User: The binder covers a surface of bacterial sirohydrochlorin cobaltochelatase made of polar loops and a nonpolar stretch running onto a helix. It is a 63-residue minibinder with two helices.

Target sequence: MKKSLLVVAHGSRRQASNDEVRALTERVRAESNERFAAIECAFLELAEPSIPDGLERLIADGAAHITVLPYFLAAGRHVIEDIPEEVSTTQSKHPDVHIEIAPYLGTSETMPRLLLTMLADSAATSV

Starting binder: SEALRQRYRLVRAVKGAARIQINGLEDSGLKGEDDERVYVSLRALLAMLNAMEARMEREIAAQ

In silico complex, binder last:
């Protein structure tokens, strides 16, 4: 059974910022090679769709298994509290759908490699 | 080189994620010490990423 993916960002009054998230989601979709049944994005605040609306749309399209991916580098209250609360509301309305929240982007297993890459580029003694 | 371009793309990806989160915090307003702490950290990270990006761009142009 293929999962559906909901990429979640904060949202902004700057439409260009929200469009970057939408463009990223399109690139993830293009590179997924049908790994996911559907890939959409949603926003905590200030932009549409909201997280509940994004989840409901996926469910209405037949999703039985949804992974929510927080596109955040630093945890803070949004990752620890707000996203789980928004997801919980929709989960309670759809007990037959399995909604899980993936570790946020900042915990990506590629993050250690990125840090080492940044160090190598900036270090004068990286012989 | 392919390795340099791959590192450059990673730096740009993290920079994009940082900017998107920063933009959201700025537009919604900082609500308490938790938001302030996250905001300050992301601003510092963004400054580092901007410097790294510029260095990599020069390096790529030299190839």

How should I read the comparisons?

Expert: Every structure and binding effect here comes from a model, with no experiment behind it. Each variant is compared with the template, the best design so far. Substitutions are always in the binder, and the residues they contact belong to the target.

User: Rate L10→V/Q21→Y/D27→E/R55→N. On helix 1, Q21 packs on target F72 and hydrogen-bonds to the L73 and A74 backbone, while D27 hydrogen-bonds along S12 to R14 and salt-bridges R14. L10 grazes L114, and R55, on helix 2, grazes D121.

Expert: Very harmful, by prediction. No reliable pose emerges. A bulky tyrosine or longer acid may disrupt closely spaced hydrogen bonds, but no single substitution can be blamed.

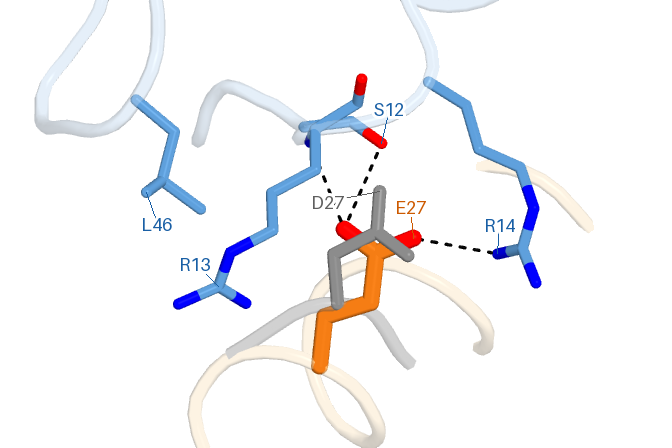
D27→E beside target S12, R13 and R14, with the old side chain gray, the new one orange and target residues blue. Only one of the repeated predictions is pictured each time, with dashes for its possible hydrogen bonds; the description keeps to bonds found in a majority of the models.

User: Does V14→F/I20→V help or hurt? On helix 1, V14 rests on target L114, and I20 on E20 and V21.

Expert: It helps predicted binding and becomes the template. F14 reaches target L73, T110 and M111 as well as L114. V20 trades E20 for Y71, and binder L42 gains A74. The ring probably fills nonpolar space that valine leaves empty, though either substitution could contribute.

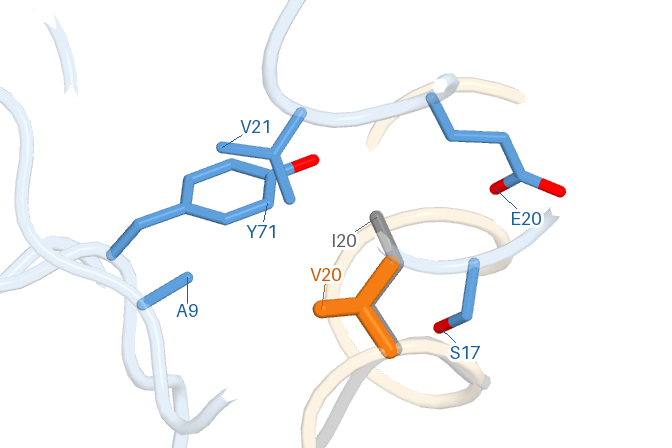
I20→V near target E20, V21 and Y71.

User: Would you keep N23→Q/D34→T? N23, on helix 1, hydrogen-bonds to target R14 and S17. D34, on helix 2, packs on G76 and hydrogen-bonds to the R77 backbone.

Expert: Drop it; predicted binding suffers. Q23 still bonds to S17 but only packs on R14, and T34 keeps G76 while losing the R77 bond. The original lengths and polar groups seem better matched to these partners.

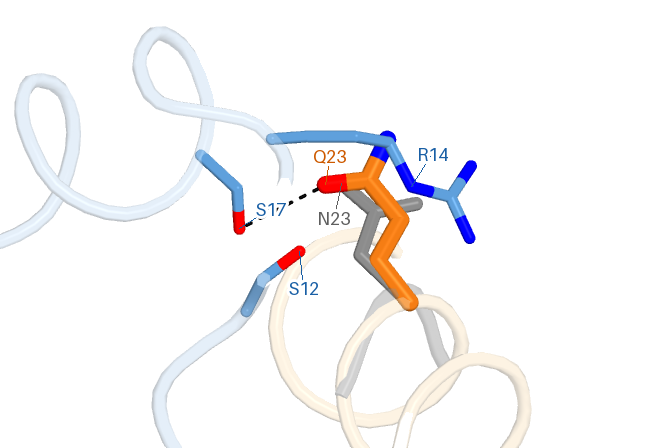
N23→Q beside target S12, R14 and S17.

User: How would you rate N23→D/L25→E/D27→N/M48→L? N23 and D27 grip the target's R14 loop. L25, on helix 1, brushes H10 and H78, and M48, on helix 2, brushes L115.

Expert: Strongly harmful, the model suggests. D23 keeps S17 but loses R14. N27 retains hydrogen bonds to S12 and R13 but, being neutral, cannot form the salt bridge. E25 barely reaches H10, and L48 has no lasting contact. A weaker hold on R14 is a plausible cause.

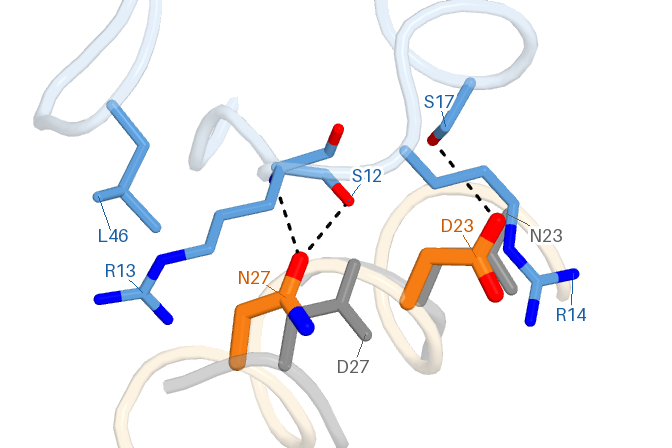
D27→N/N23→D with target S12, R13, R14 and S17.

User: Say whether G16→A/Q21→E hurts or helps. G16, on helix 1, lies just within reach of target E20 and Y71. Q21 sits on F72 and bonds to the neighboring backbone.

Expert: It is predicted to help, so this is the new template. A16 remains peripheral. E21 keeps F72 and the L73 bond but loses the A74 bond, while binder K31 gains a salt bridge to E45. The contacts offer no clear explanation, though alanine may steady the helix better than glycine.

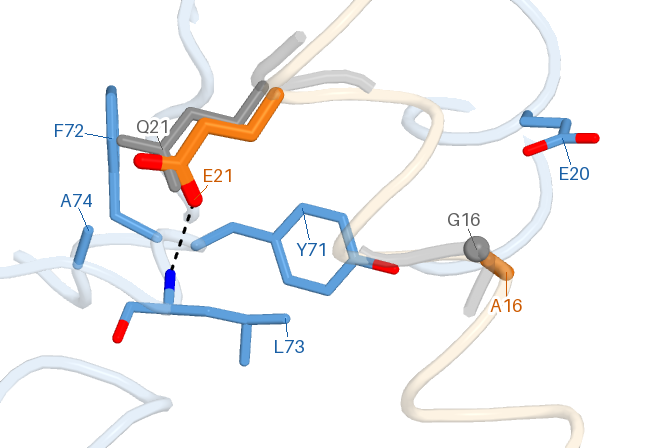
Q21→E/G16→A near target E20, Y71, F72, L73 and A74.

User: Keep or drop F14→W/D27→R? F14 lies against target L73 and M111, and D27 pairs with R14.

Expert: Drop it; predicted binding falls sharply, with no dependable pose. Arginine brings positive charge toward target R13 and R14, and tryptophan may be too large for its site. Either could be responsible.

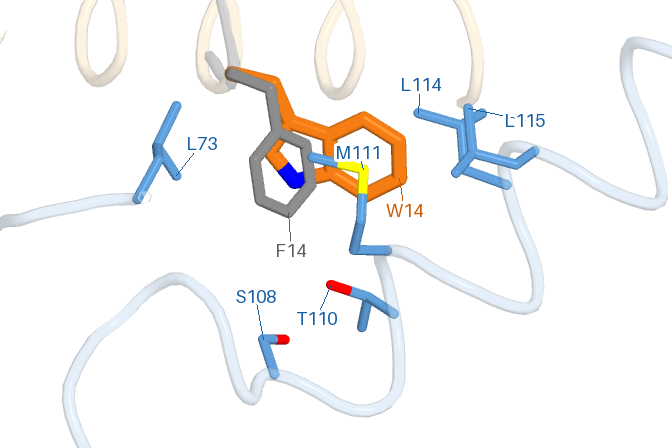
F14→W laid onto the template's pose, near target L73, T110, M111 and L114.

User: Rate E21→M/N23→Y. E21 bonds to the target's L73 backbone, and N23 to R14 and S17.

Expert: Most likely very harmful to binding. M21 packs on F72 and L73, and Y23 on R14 and S17, but the hydrogen bonds at both positions disappear. Packing seems a poor replacement where the target presents polar groups needing partners.

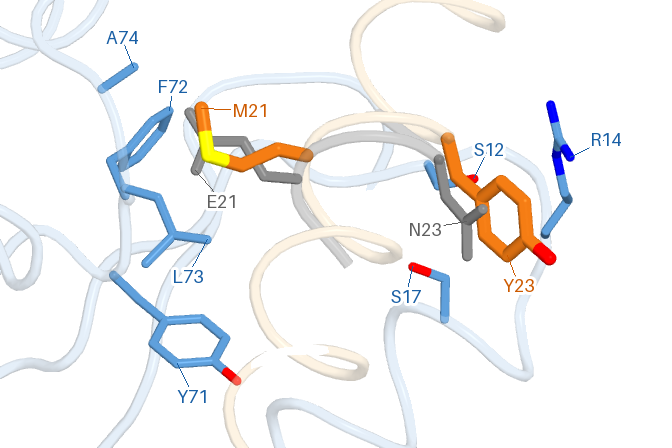
N23→Y/E21→M with target R14, S17, F72 and L73.

User: Does A18→M/M56→L hurt or help? A18, on helix 1, skims target L73. M56, on helix 2, packs on M118.

Expert: It hurts, according to the prediction. M18 packs on L73, but binder F14 loses that contact, and L56 no longer holds M118. The methionine may simply compete with the ring, while the shorter leucine gives up useful reach.

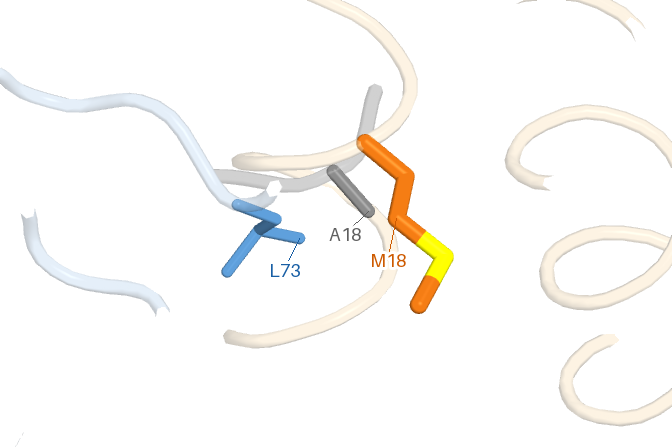
A18→M beside target L73.

User: Would you keep F14→Y/A17→H/V20→I/L25→E? F14 contacts target L73 and M111. A17, also on helix 1, packs on Y71 and L73 and hydrogen-bonds to Y71 through its backbone. V20 touches V21 and Y71, and L25 grazes H10 and H78.

Expert: Drop it; expected binding is far weaker. Y14 bonds to the M111 backbone, H17 reaches L105 and E25 packs on H10. However, the backbone bond from position 17 goes, and I20 leaves Y71. Larger side chains may push the helix away from Y71 even as they add contacts.

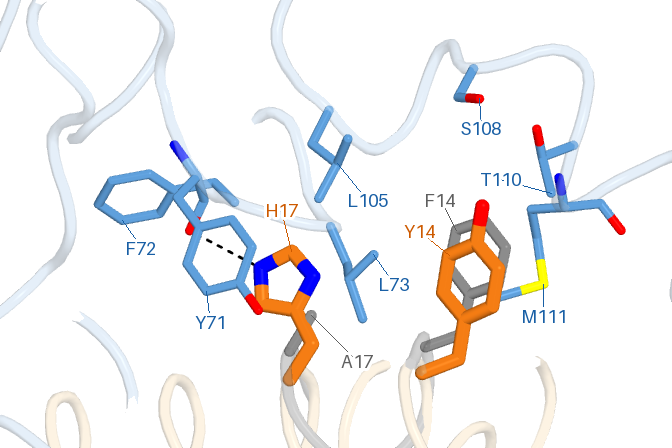
F14→Y/A17→H among target Y71, L73, L105, T110 and M111.

User: How does D27→Y/K31→Y rate? D27 engages target S12 to R14. K31, in the binder's loop, salt-bridges E45 but lies near the like-charged R77.

Expert: Severely harmful, in the model. Y27 merely packs on R13 and R14, and Y31 finds no steady partner. Their salt bridges vanish along with the hydrogen bonds at 27, suggesting that aromatic bulk cannot replace charge pairing here.

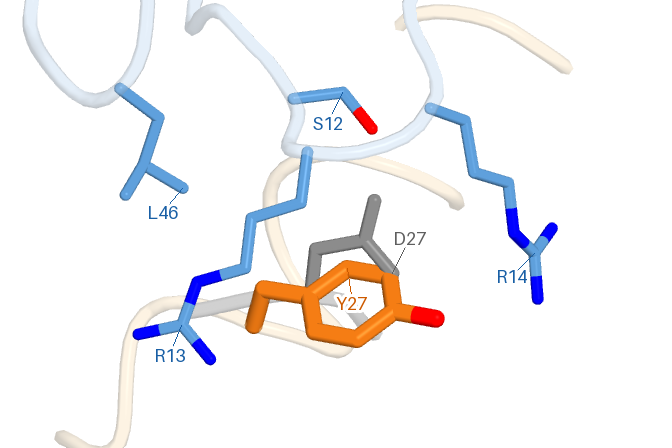
D27→Y beside target S12, R13 and R14.

User: Does L10→E/E36→V/R55→Q/E59→Q help or hurt? L10 packs on target L114. On helix 2, R55 grazes D121 and S122, while E36 and E59 make no lasting contact.

Expert: It helps computed binding and takes over as the template. E10 packs on T110, and the other new residues have no steady target contact. The interface contacts do not explain this gain.

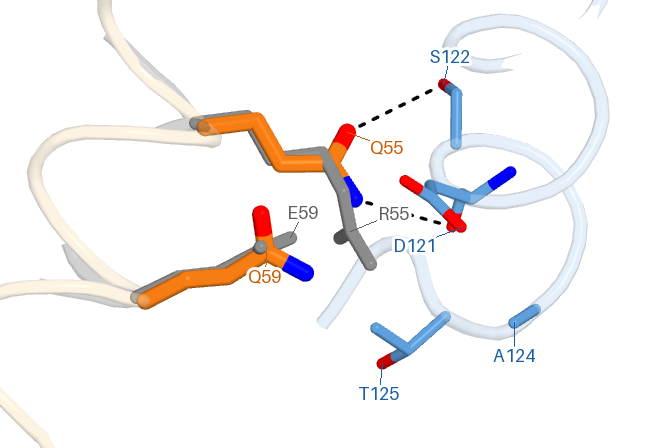
R55→Q/E59→Q near target D121 and S122.

User: Keep or drop R7→K/K31→E? R7, on helix 1, packs on target L114 and T117 and salt-bridges D121. K31 now lies near R77 without its E45 bridge.

Expert: Either way; predicted binding hardly shifts, and the template stays. K7 keeps the packing but loses D121, while E31 turns a likely repulsion into a salt bridge with R77. The effects may cancel, or both may be small.

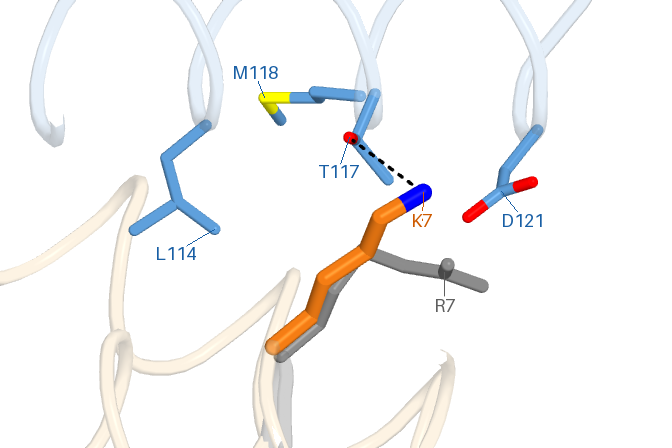
R7→K with target L114, T117 and D121.

User: Rate A17→V/A18→K. A17 sits against target Y71 and L73, and A18 at the edge of L73.

Expert: Very harmful, most likely, as the model finds no convincing pose. Branched valine may crowd this close approach, and lysine puts a long, charged chain beside a leucine. The earlier enlargements at these positions also came in poorer variants.

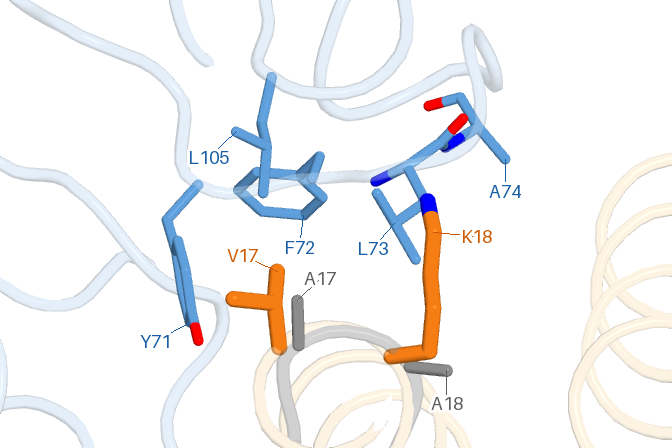
A17→V/A18→K laid onto the template's pose, near target Y71, L73 and A74.

User: Say whether S28→G/V38→L helps or hurts. S28, on helix 1, lightly touches target H10, E45 and L46. V38, on helix 2, packs on A74.

Expert: It hurts predicted binding greatly. Both positions keep their partners, though binder D34 loses its bond to the R77 backbone. That hardly explains so large a fall. Glycine might loosen the helix, or leucine might shift helix 2.

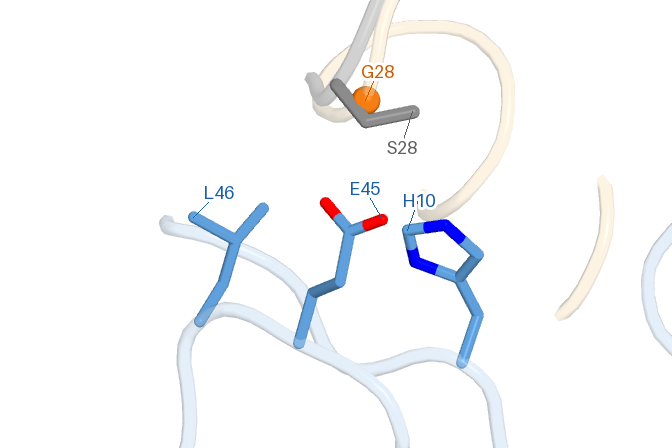
S28→G near target H10, E45 and L46.

User: Would you keep V20→N/E21→D? V20 packs on target V21 and Y71, while E21 lies on F72 and bonds to the L73 backbone.

Expert: Drop it; predicted binding is much worse, and the pose is uncertain. Asparagine brings a polar group into a nonpolar contact, and aspartate may be too short to reach the backbone.

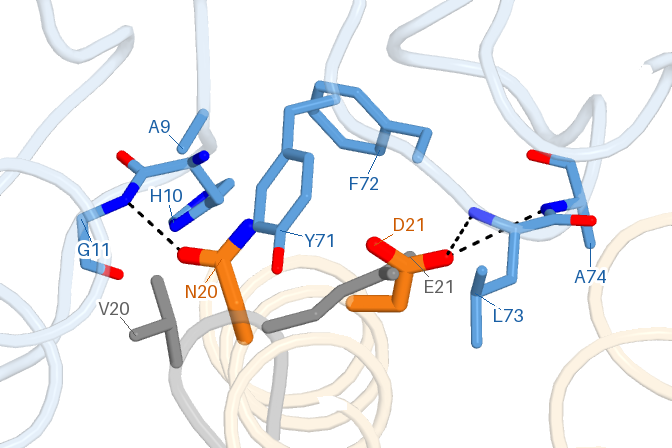
V20→N/E21→D near target Y71, F72, L73 and A74.

User: How would you rate V11→E/D27→N? V11, on helix 1, rests on target L114, and D27 salt-bridges R14.

Expert: Strongly harmful, by prediction, with no trustworthy pose. Glutamate sets a charge against leucine, and asparagine removes the charge facing R14. Every variant replacing D27 has fared far worse, though always alongside other substitutions.

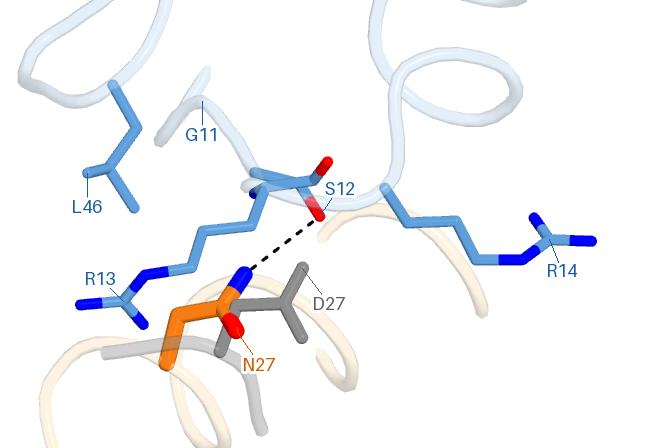
D27→N beside target S12, R13 and R14.

User: Does L25→A/V38→T hurt or help? L25 brushes target H10 and H78, and V38 packs on A74.

Expert: Neither, in the model, so the template is unchanged. A25 still grazes H10, T38 packs on G76 instead, and binder D35 stops packing on R77. L25 probably contributes little, and threonine is close to valine in shape.

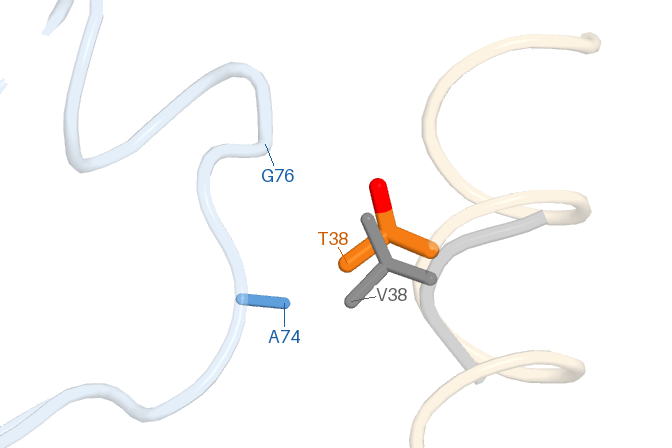
V38→T near target A74 and G76.

User: Keep or drop A16→P/V20→T/E21→Q/I60→L? A16 skims target E20 and Y71, V20 packs on V21 and Y71, and E21 contacts F72 and L73. I60, on helix 2, has no steady partner.

Expert: Drop it; expected binding suffers. P16 packs on E20, T20 leaves Y71 for E20, Q21 regains the A74 backbone bond, and L60 stays clear. Proline's strain on the helix or the lost Y71 packing may outweigh the extra bond.

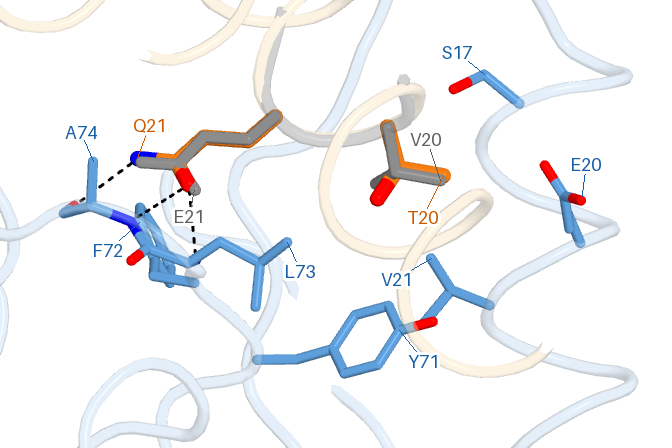
V20→T/E21→Q with target E20, V21, Y71, F72, L73 and A74.

User: Which design is best overall?

Expert: The template carrying L10→E/V14→F/G16→A/I20→V/Q21→E/E36→V/R55→Q/E59→Q. It is predicted to bind far better than the start, with a confidently modelled interface.

Final sequence: SEALRQRYREVRAFKAAARVEINGLEDSGLKGEDDVRVYVSLRALLAMLNAMEAQMERQIAAQ

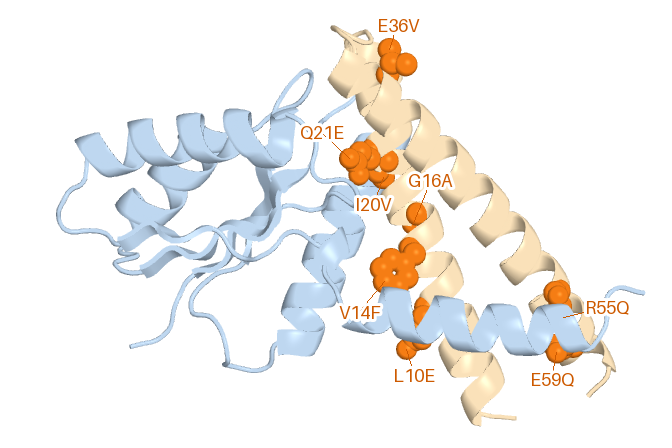
The final complex, with the target pale blue, the binder pale orange and side chains that differ from the start as orange spheres.

User: What does this target want from a binder?

Expert: Substitutions came in groups, so preferences at single positions are inferences. The predictions favor a helix 1 with phenylalanine at 14 against target L73, T110, M111 and L114, and a nonpolar residue at 11 on L114. They favor small alanines at 17 and 18, valine at 20 against V21 and Y71, and a side chain at 21 that can hydrogen-bond to the L73 backbone, such as glutamate or glutamine. At the target's S12 to S17 stretch, they favor binder N23 and D27, which supply hydrogen bonds and a negative charge facing R14.

Helix 2 adds support, with D34 and D35 at target R77, V38 and L42 on A74, and methionines on L115 and M118. Positions 7, 25 and 31 appear more tolerant.

The predictions argue against extra bulk at 17 and 18, polar residues at 11 and 20, proline or glycine within helix 1, and trading the hydrogen bonds at 21, 23 and 27 for packing alone.